Student: What is the target?

Tutor: It is a DJ-1/PfpI domain-containing protein from the Cyanobacteriota/Melainabacteria group, or possibly one domain of it.

Student: Here is the target's sequence: MELSGKKVLIFAGPDFEDRELFYPLYRFLEAGATVKVAGLGEKTYKGKYGLPIEVDGVCADFVKDSWDAVVVPGGWAPDKIRANNDALEIVRKTLKNGNVVASICHGGWVLASADVVKGKTVTSYENIKHDLIHAGATWVDREVVVDQGIVTSRKPSDLPAFCRETIKLLQKSKVAV

The starting binder, a 79-residue minibinder, is: GDDDDDDEEEEKKDMREVLDELQDEDEDYDYDHVLYKIQEKIEPYLTPSQMAKILEFFAVDPEGDPDEIIEDIKKELGV

Modelled complex:
Amino acid sequence: MELSGKKVLIFAGPDFEDRELFYPLYRFLEAGATVKVAGLGEKTYKGKYGLPIEVDGVCADFVKDSWDAVVVPGGWAPDKIRANNDALEIVRKTLKNGNVVASICHGGWVLASADVVKGKTVTSYENIKHDLIHAGATWVDREVVVDQGIVTSRKPSDLPAFCRETIKLLQKSKVAV
Amino acid sequence: GDDDDDDEEEEKKDMREVLDELQDEDEDYDYDHVLYKIQEKIEPYLTPSQMAKILEFFAVDPEGDPDEIIEDIKKELGV
Repeated sequence: MELSGKKVLIFAGPDFEDRELFYPLYRFLEAGATVKVAGLGEKTYKGKYGLPIEVDGVCADFVKDSWDAVVVPGGWAPDKIRANNDALEIVRKTLKNGNVVASICHGGWVLASADVVKGKTVTSYENIKHDLIHAGATWVDREVVVDQGIVTSRKPSDLPAFCRETIKLLQKSKVAV
Repeated sequence: GDDDDDDEEEEKKDMREVLDELQDEDEDYDYDHVLYKIQEKIEPYLTPSQMAKILEFFAVDPEGDPDEIIEDIKKELGV
């Protein structure tokens, strides 16, 4: 399988964008990855459209582990996720280890708060572009952007490209190092 | 064998009934209602690949008619 032996962490929180969480979840499971969902204290969250997700733990449970990719879905959940210091540390550590951080829609708020976008080209939901610019990024309007281990996309219609590019980076893993 | 074919046909019948009921509802419904019913009633019969494809229909056509999306789902599942 494309991602056999890979570990992926997906963040969840209140009012997550249902498609932006569940599409990557199923896509990475199909590819043979081990996928875990990290929450902010609750056992279950409902998405903006009502789909429930039961989390595997809180961010503190996963901050000491190593992740091949960390995924930040959009919706309103990123507003709460960006305030969680363990979530921010997971993002920073994953990039520092040479691994992948993937963010879609409002997920870019978490990258801005983690201070990991300075000098990088990214995209996002259009309405947060100035937040990313002021965090030091170059913002572009593209379906998917890959730069220095960061994969970014704008909205649900970008999800096929978002996951395709994330999988490509994961297949180039440093496992052989 | 032959028993596996009967199980698959029964699963398709169950899924078809759920999808038909969604299309026959008199109530105004949207993506949230359809997605919720798919996850609740149909997802147990599906591979992750099938579920990802269904979610793709909702992701790439956000202004689509829910009834047309249900028809796309029926075609994808062979029901």

Where is the site?

Tutor: On the target, it spans the helical residues Arg19, Phe22, Tyr23, Tyr26, Arg27, Leu29, Glu30, Pro156, Ser157, Leu159 and Pro160, plus Tyr49 in a loop and Gly50 and Leu51 in a strand. Every structure and outcome here is a computed prediction, not a laboratory measurement. The starting binder, our working design for now, has no reliable predicted placement on the target.

Student: Would the first trial, Ala52→Asp in the binder's third helix, change binding?

Tutor: Yes, it is predicted to bind more weakly. The mutation adds a negative charge, but neither version docks convincingly, so contacts cannot explain the loss. Ala52 stays.

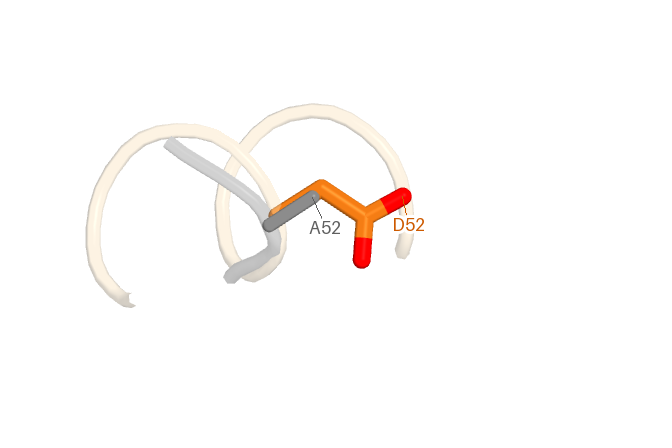
Ala52→Asp, with the old binder overlaid on the new pose, the old side chain gray and the new orange; target residues, blue in these close-ups, are too distant to appear. Throughout, dashed lines are the polar contacts of just the one model drawn; some don't hold up in repeat predictions, and the text doesn't count them.

Student: How does Phe58→Leu, in the same helix, change binding?

Tutor: It erodes predicted binding. A smaller aliphatic side chain replaces the ring, but with no trustworthy pose for either, the cause is unclear. Phe58 stays.

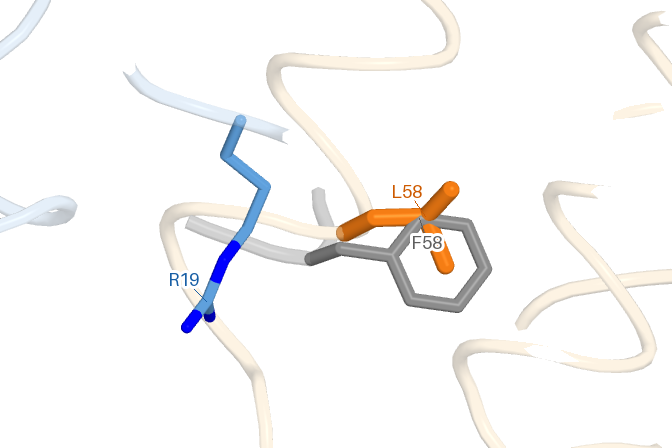
Phe58→Leu, shown with the target's Arg19.

Student: What does Leu35→Ile, in the second helix, do to the interaction?

Tutor: It loosens the modelled interaction. Isoleucine branches nearer the backbone and suits helices less well, though without a settled pose that is only a possible reason. Leu35 stays.

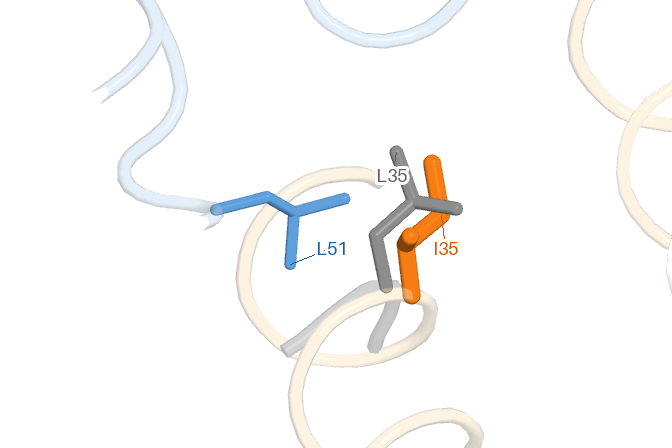
Leu35→Ile, shown with the target's Leu51.

Student: Where does Asp32→Asn, also in the second helix, belong: stronger binder, weaker binder or no change?

Tutor: Essentially no change is predicted. Removing the charge while keeping the shape leaves the placement uncertain, and the working design keeps Asp32.

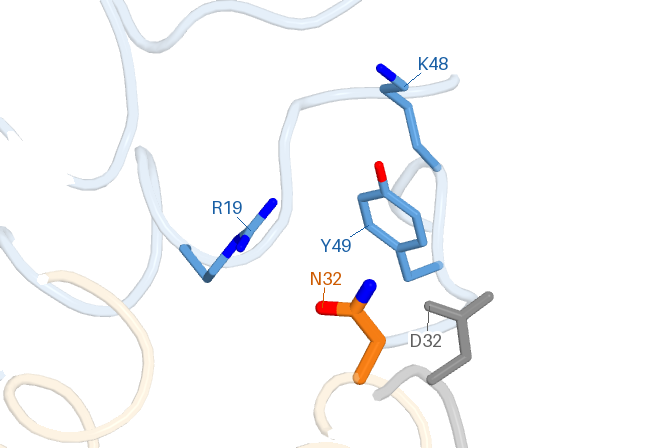
Asp32→Asn, shown with the target's Arg19, Lys48 and Tyr49.

Student: Would Asp32→Met together with Leu35→Asp bind any differently?

Tutor: Yes, more weakly, by prediction. An acidic and a hydrophobic position trade characters, but there is no dependable pose to interpret, and neither mutation can be blamed alone. Both are dropped.

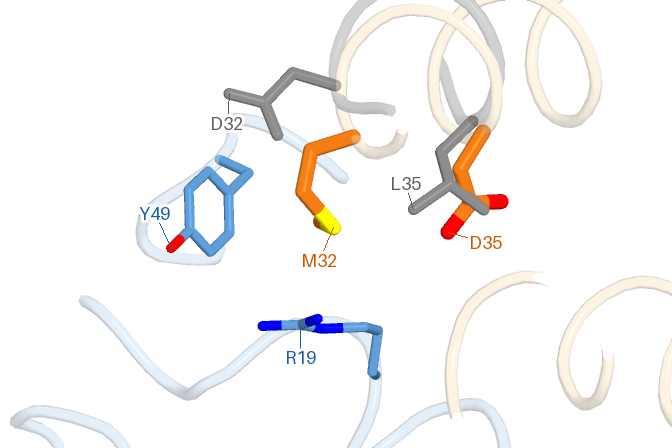
Asp32→Met and Leu35→Asp with the target's Arg19 and Tyr49, the old binder overlaid on the new pose.

Student: How does Phe58→Tyr affect binding?

Tutor: It leaves predicted binding about as it is, still without a clear pose. Since leucine does worse here, the ring may be useful, though that is only an inference. Phe58 remains.

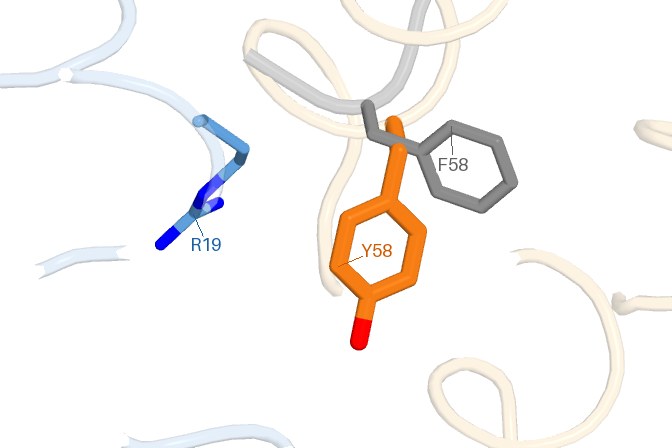
Phe58→Tyr, shown with the target's Arg19.

Student: What does Tyr31→Gln, in the second helix, do?

Tutor: It loosens the predicted interaction. A large ring gives way to a flexible polar chain, but no reliable contacts exist to show why that hurts. Tyr31 stays.

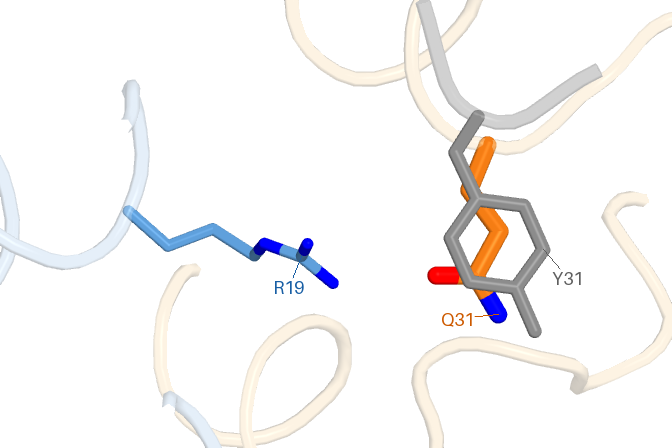
Tyr31→Gln, shown with the target's Arg19.

Student: How would you sort Pro48→Ile with Met51→Lys, both in the third helix?

Tutor: A far stronger binder, as modelled, and a confident pose emerges. The binder's Ile48 rests against the target's Tyr26, Leu29 and Glu30, while its Lys51 lies against Tyr26. Isoleucine plausibly supplies hydrophobic surface and frees the backbone from proline's constraint. Lysine can lay its carbon chain along a ring while keeping its charge in water. The trial cannot divide the credit, and both mutations enter the working design.

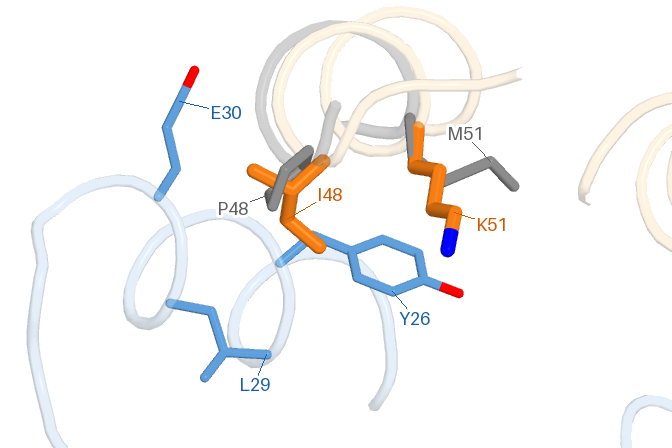
Pro48→Ile and Met51→Lys, shown with the target's Tyr26, Leu29 and Glu30.

Student: Would Glu56→Asp with Val60→Ile, further along that helix, make a difference?

Tutor: Yes, predicted binding is far weaker. In the working design, Glu56 hydrogen-bonds to the target's Tyr23 and touches both that residue and Pro160, which the binder's Val60 also meets. The variant has no reliable pose. Aspartate may be too short, or isoleucine too bulky, but the trial cannot tell which. Neither is kept.

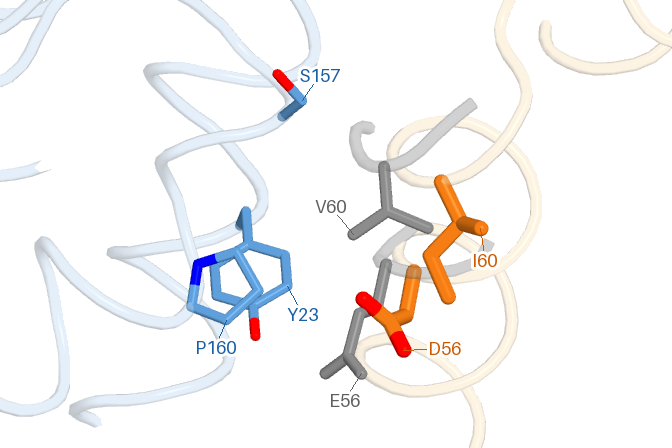
Glu56→Asp and Val60→Ile, shown with the target's Tyr23, Ser157 and Pro160.

Student: How does Ser49→Arg, in the third helix, change binding?

Tutor: It leaves modelled binding much the same. Serine hydrogen-bonds to the target's Glu30, whereas arginine only leans on it, despite their opposite charges. Elsewhere, the binder's Glu43 gains a hydrogen bond to the target's Tyr26 and its Ala52 meets Tyr23, while its Tyr36 leaves the target's Gly50 and Leu51. Gains and losses may cancel. Ser49 stays.

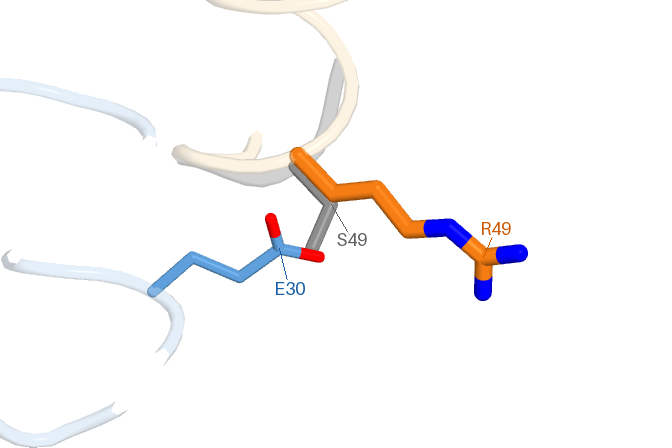
Ser49→Arg, shown with the target's Glu30.

Student: What does Lys51→Ala do to the interaction?

Tutor: It greatly loosens the predicted interaction. Lysine covers part of the target's Tyr26, and with alanine the binder no longer docks confidently. This single mutation shows that the working design depends on Lys51, though not whether length, charge or both matter. Lys51 stays.

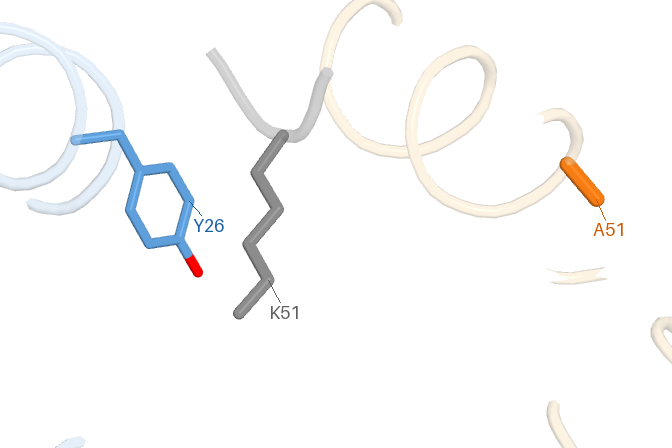
Lys51→Ala with the target's Tyr26, the variant overlaid on the earlier design's pose.

Student: Which bin takes Ile48→Met with Ala59→Gln, both in the third helix?

Tutor: Weaker binder, by prediction. Met48 meets the same target residues as isoleucine. Gln59 keeps alanine's contact with the target's Pro156 and its backbone-to-backbone hydrogen bond with Ser157, and adds Leu159. The binder's Ala52 gains the target's Tyr23, but its Ser49 loses the bond to Glu30 and its Val60 leaves Pro160. The longer side chains may shift the helix, though neither is tested alone. Both are dropped.

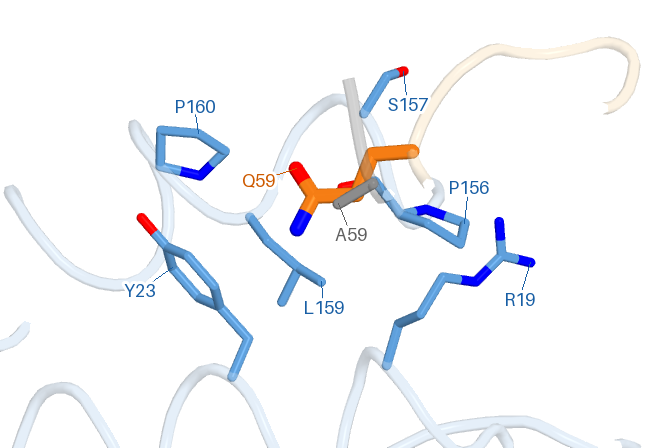
Ala59→Gln, shown with the target's Arg19, Tyr23, Pro156, Ser157, Leu159 and Pro160.

Student: Would Gln39→Glu in the second helix, with Glu56→Met, bind differently?

Tutor: Yes, it is expected to bind more weakly. Glu39 still touches the target's Leu51, now placing a charge beside a hydrophobic residue. Met56 keeps the contacts with the target's Tyr23 and Pro160 but lacks the hydrogen bond. The binder's Ala52 gains the target's Tyr23, while its Tyr36 loses Gly50 and Leu51 and its Ile48 loses Leu29. Either mutation could be responsible, and neither is kept.

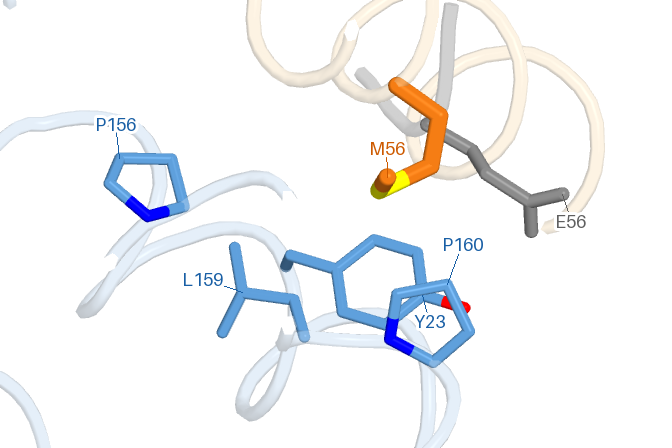
Glu56→Met, shown with the target's Tyr23, Pro156, Leu159 and Pro160.

Student: How does Leu55→Ile, in the third helix, change binding?

Tutor: It boosts predicted binding. Leucine sits against the target's Phe22, Tyr23 and Tyr26, and isoleucine keeps these while also reaching Arg19. The binder's Ala52 picks up the target's Tyr23 too. The two side chains are the same size, so a better fit of shape to this aromatic patch is the likely reason. Ile55 joins the working design.

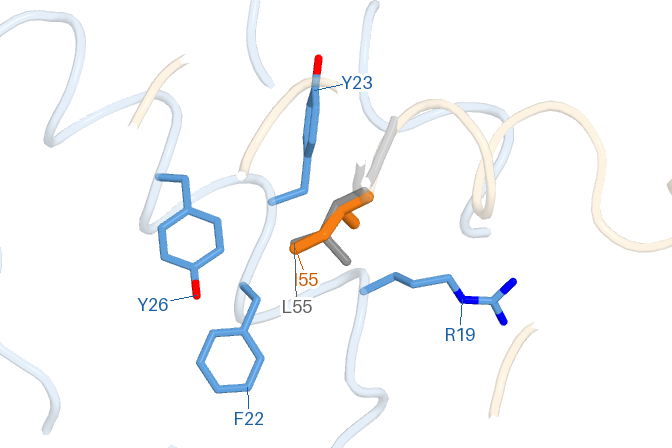
Leu55→Ile, shown with the target's Arg19, Phe22, Tyr23 and Tyr26.

Student: What does Glu56→Leu do to the interaction?

Tutor: Nothing notable; the modelled interaction holds. Leucine gives up the hydrogen bond to the target's Tyr23 but still nestles against it and Pro160. The binder's Ala59 gains the target's Arg19, and its Ala52 loses Arg27. The hydrogen bond therefore seems dispensable when packing is preserved, so its loss alone may not explain the earlier methionine pair. Glu56 stays.

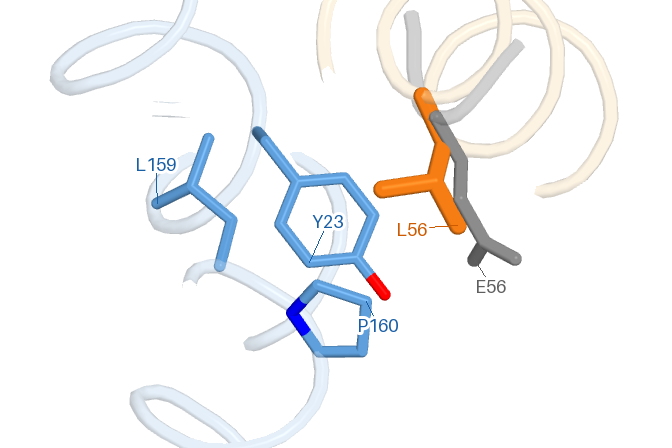
Glu56→Leu, shown with the target's Tyr23, Leu159 and Pro160.

Student: Is Gln39→Met a stronger binder, a weaker binder or no change?

Tutor: A stronger binder, as computed. Both side chains touch the target's Leu51, so a new partner does not explain it. Methionine probably suits that hydrophobic neighbor better than a polar amide does, which would also fit glutamate's presence in a losing pair. Met39 enters the working design.

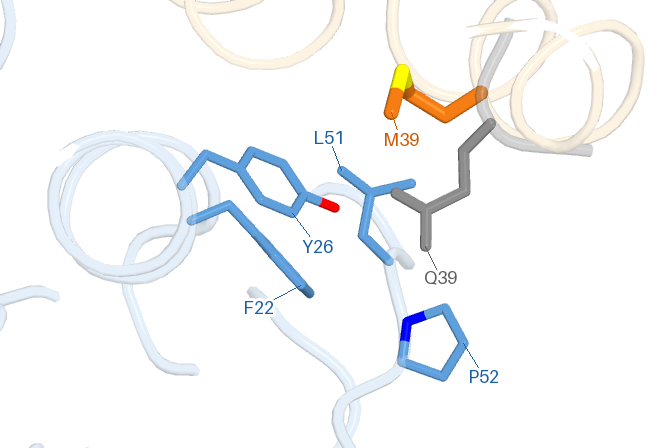
Gln39→Met, shown with the target's Phe22, Tyr26, Leu51 and Pro52.

Student: Would Asp32→Glu with Tyr36→Ala, both in the second helix, alter binding?

Tutor: No, essentially no difference is predicted. Glu32 keeps aspartate's contact with the target's Tyr49 and adds Arg19, and the binder's His33 also reaches Tyr49. Ala36 still meets the target's Gly50 and Leu51, so the ring seems unnecessary, at least in this pairing. The working design is unchanged.

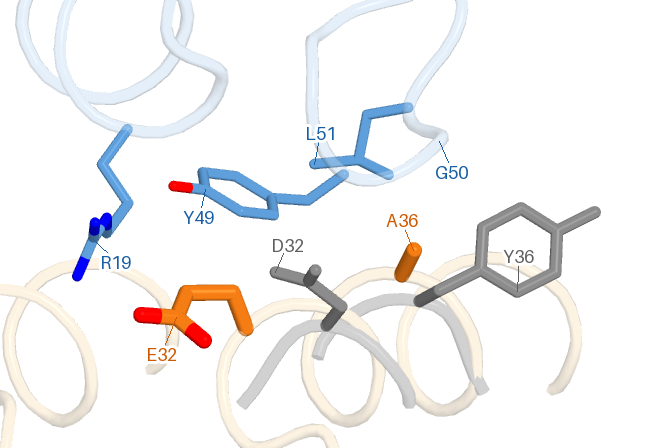
Tyr36→Ala and Asp32→Glu, shown with the target's Arg19, Tyr49, Gly50 and Leu51.

Student: How does Asp32→Glu alone change binding?

Tutor: It leaves predicted binding about as it is. Either acid touches the target's Tyr49, and the binder's Ile48 slips from the target's Leu29 without evident cost. This suggests that glutamate is not masking a large penalty from Tyr36→Ala in the previous trial. Asp32 stays.

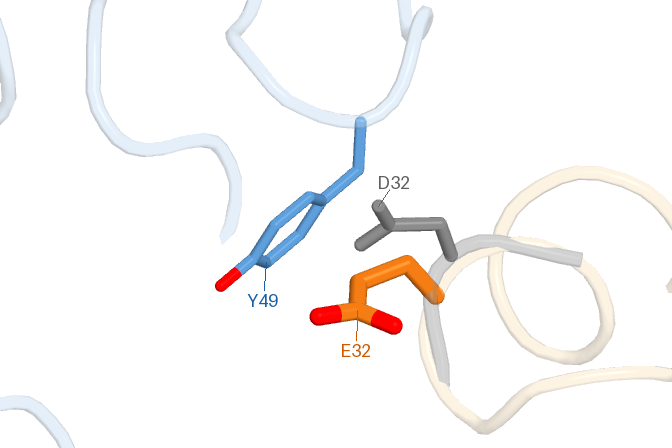
Asp32→Glu, shown with the target's Tyr49.

Student: Which design is best overall?

Tutor: The one carrying Gln39→Met, Pro48→Ile, Met51→Lys and Leu55→Ile. It has a confident modelled interface and is predicted to bind far better than the start. Its sequence is: GDDDDDDEEEEKKDMREVLDELQDEDEDYDYDHVLYKIMEKIEPYLTISQKAKIIEFFAVDPEGDPDEIIEDIKKELGV

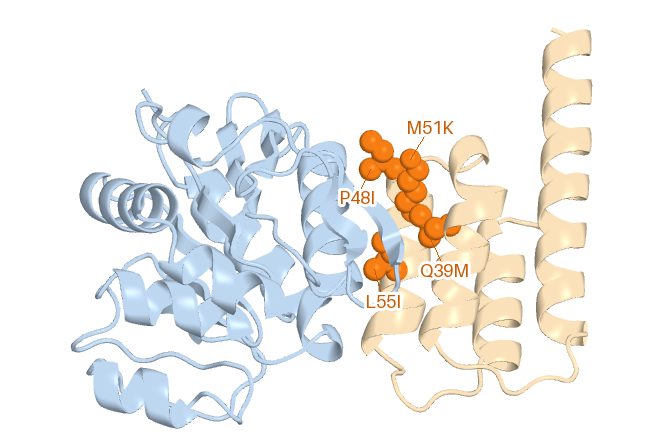
The whole final complex, with the target pale blue, the binder pale orange and side chains that differ from the start as orange spheres.

Student: So what does this target want from a binder?

Tutor: The predictions favor a helix laid across the target's Phe22, Tyr23 and Tyr26. On the binder, that means a hydrophobic isoleucine at 48, a long lysine at 51, both against the target's Tyr26, and isoleucine over leucine at 55. The binder's Ala59 and Val60 extend the interface to the target's Pro156 and Pro160. Backbone hydrogen bonds join the binder's Phe58 to the target's Arg19 and its Ala59 to Ser157.

From the second helix, the predictions favor hydrophobic methionine at 39 against the target's Leu51, which the binder's Leu35 also touches. There is more freedom elsewhere on the binder: 56 accepts glutamate or leucine, 49 serine or arginine, 32 either acid, and 36 apparently even alanine.

Student: And what should a binder avoid?

Tutor: Above all, the predictions disfavor trimming Lys51 to alanine or combining Asp56 with Ile60. Met48 with Gln59, and Glu39 with Met56, also fare worse, though only as pairs. Gln31, Ile35, Asp52, Leu58 and Met32 with Asp35 all lose ground before any reliable pose exists, so those warnings are less certain.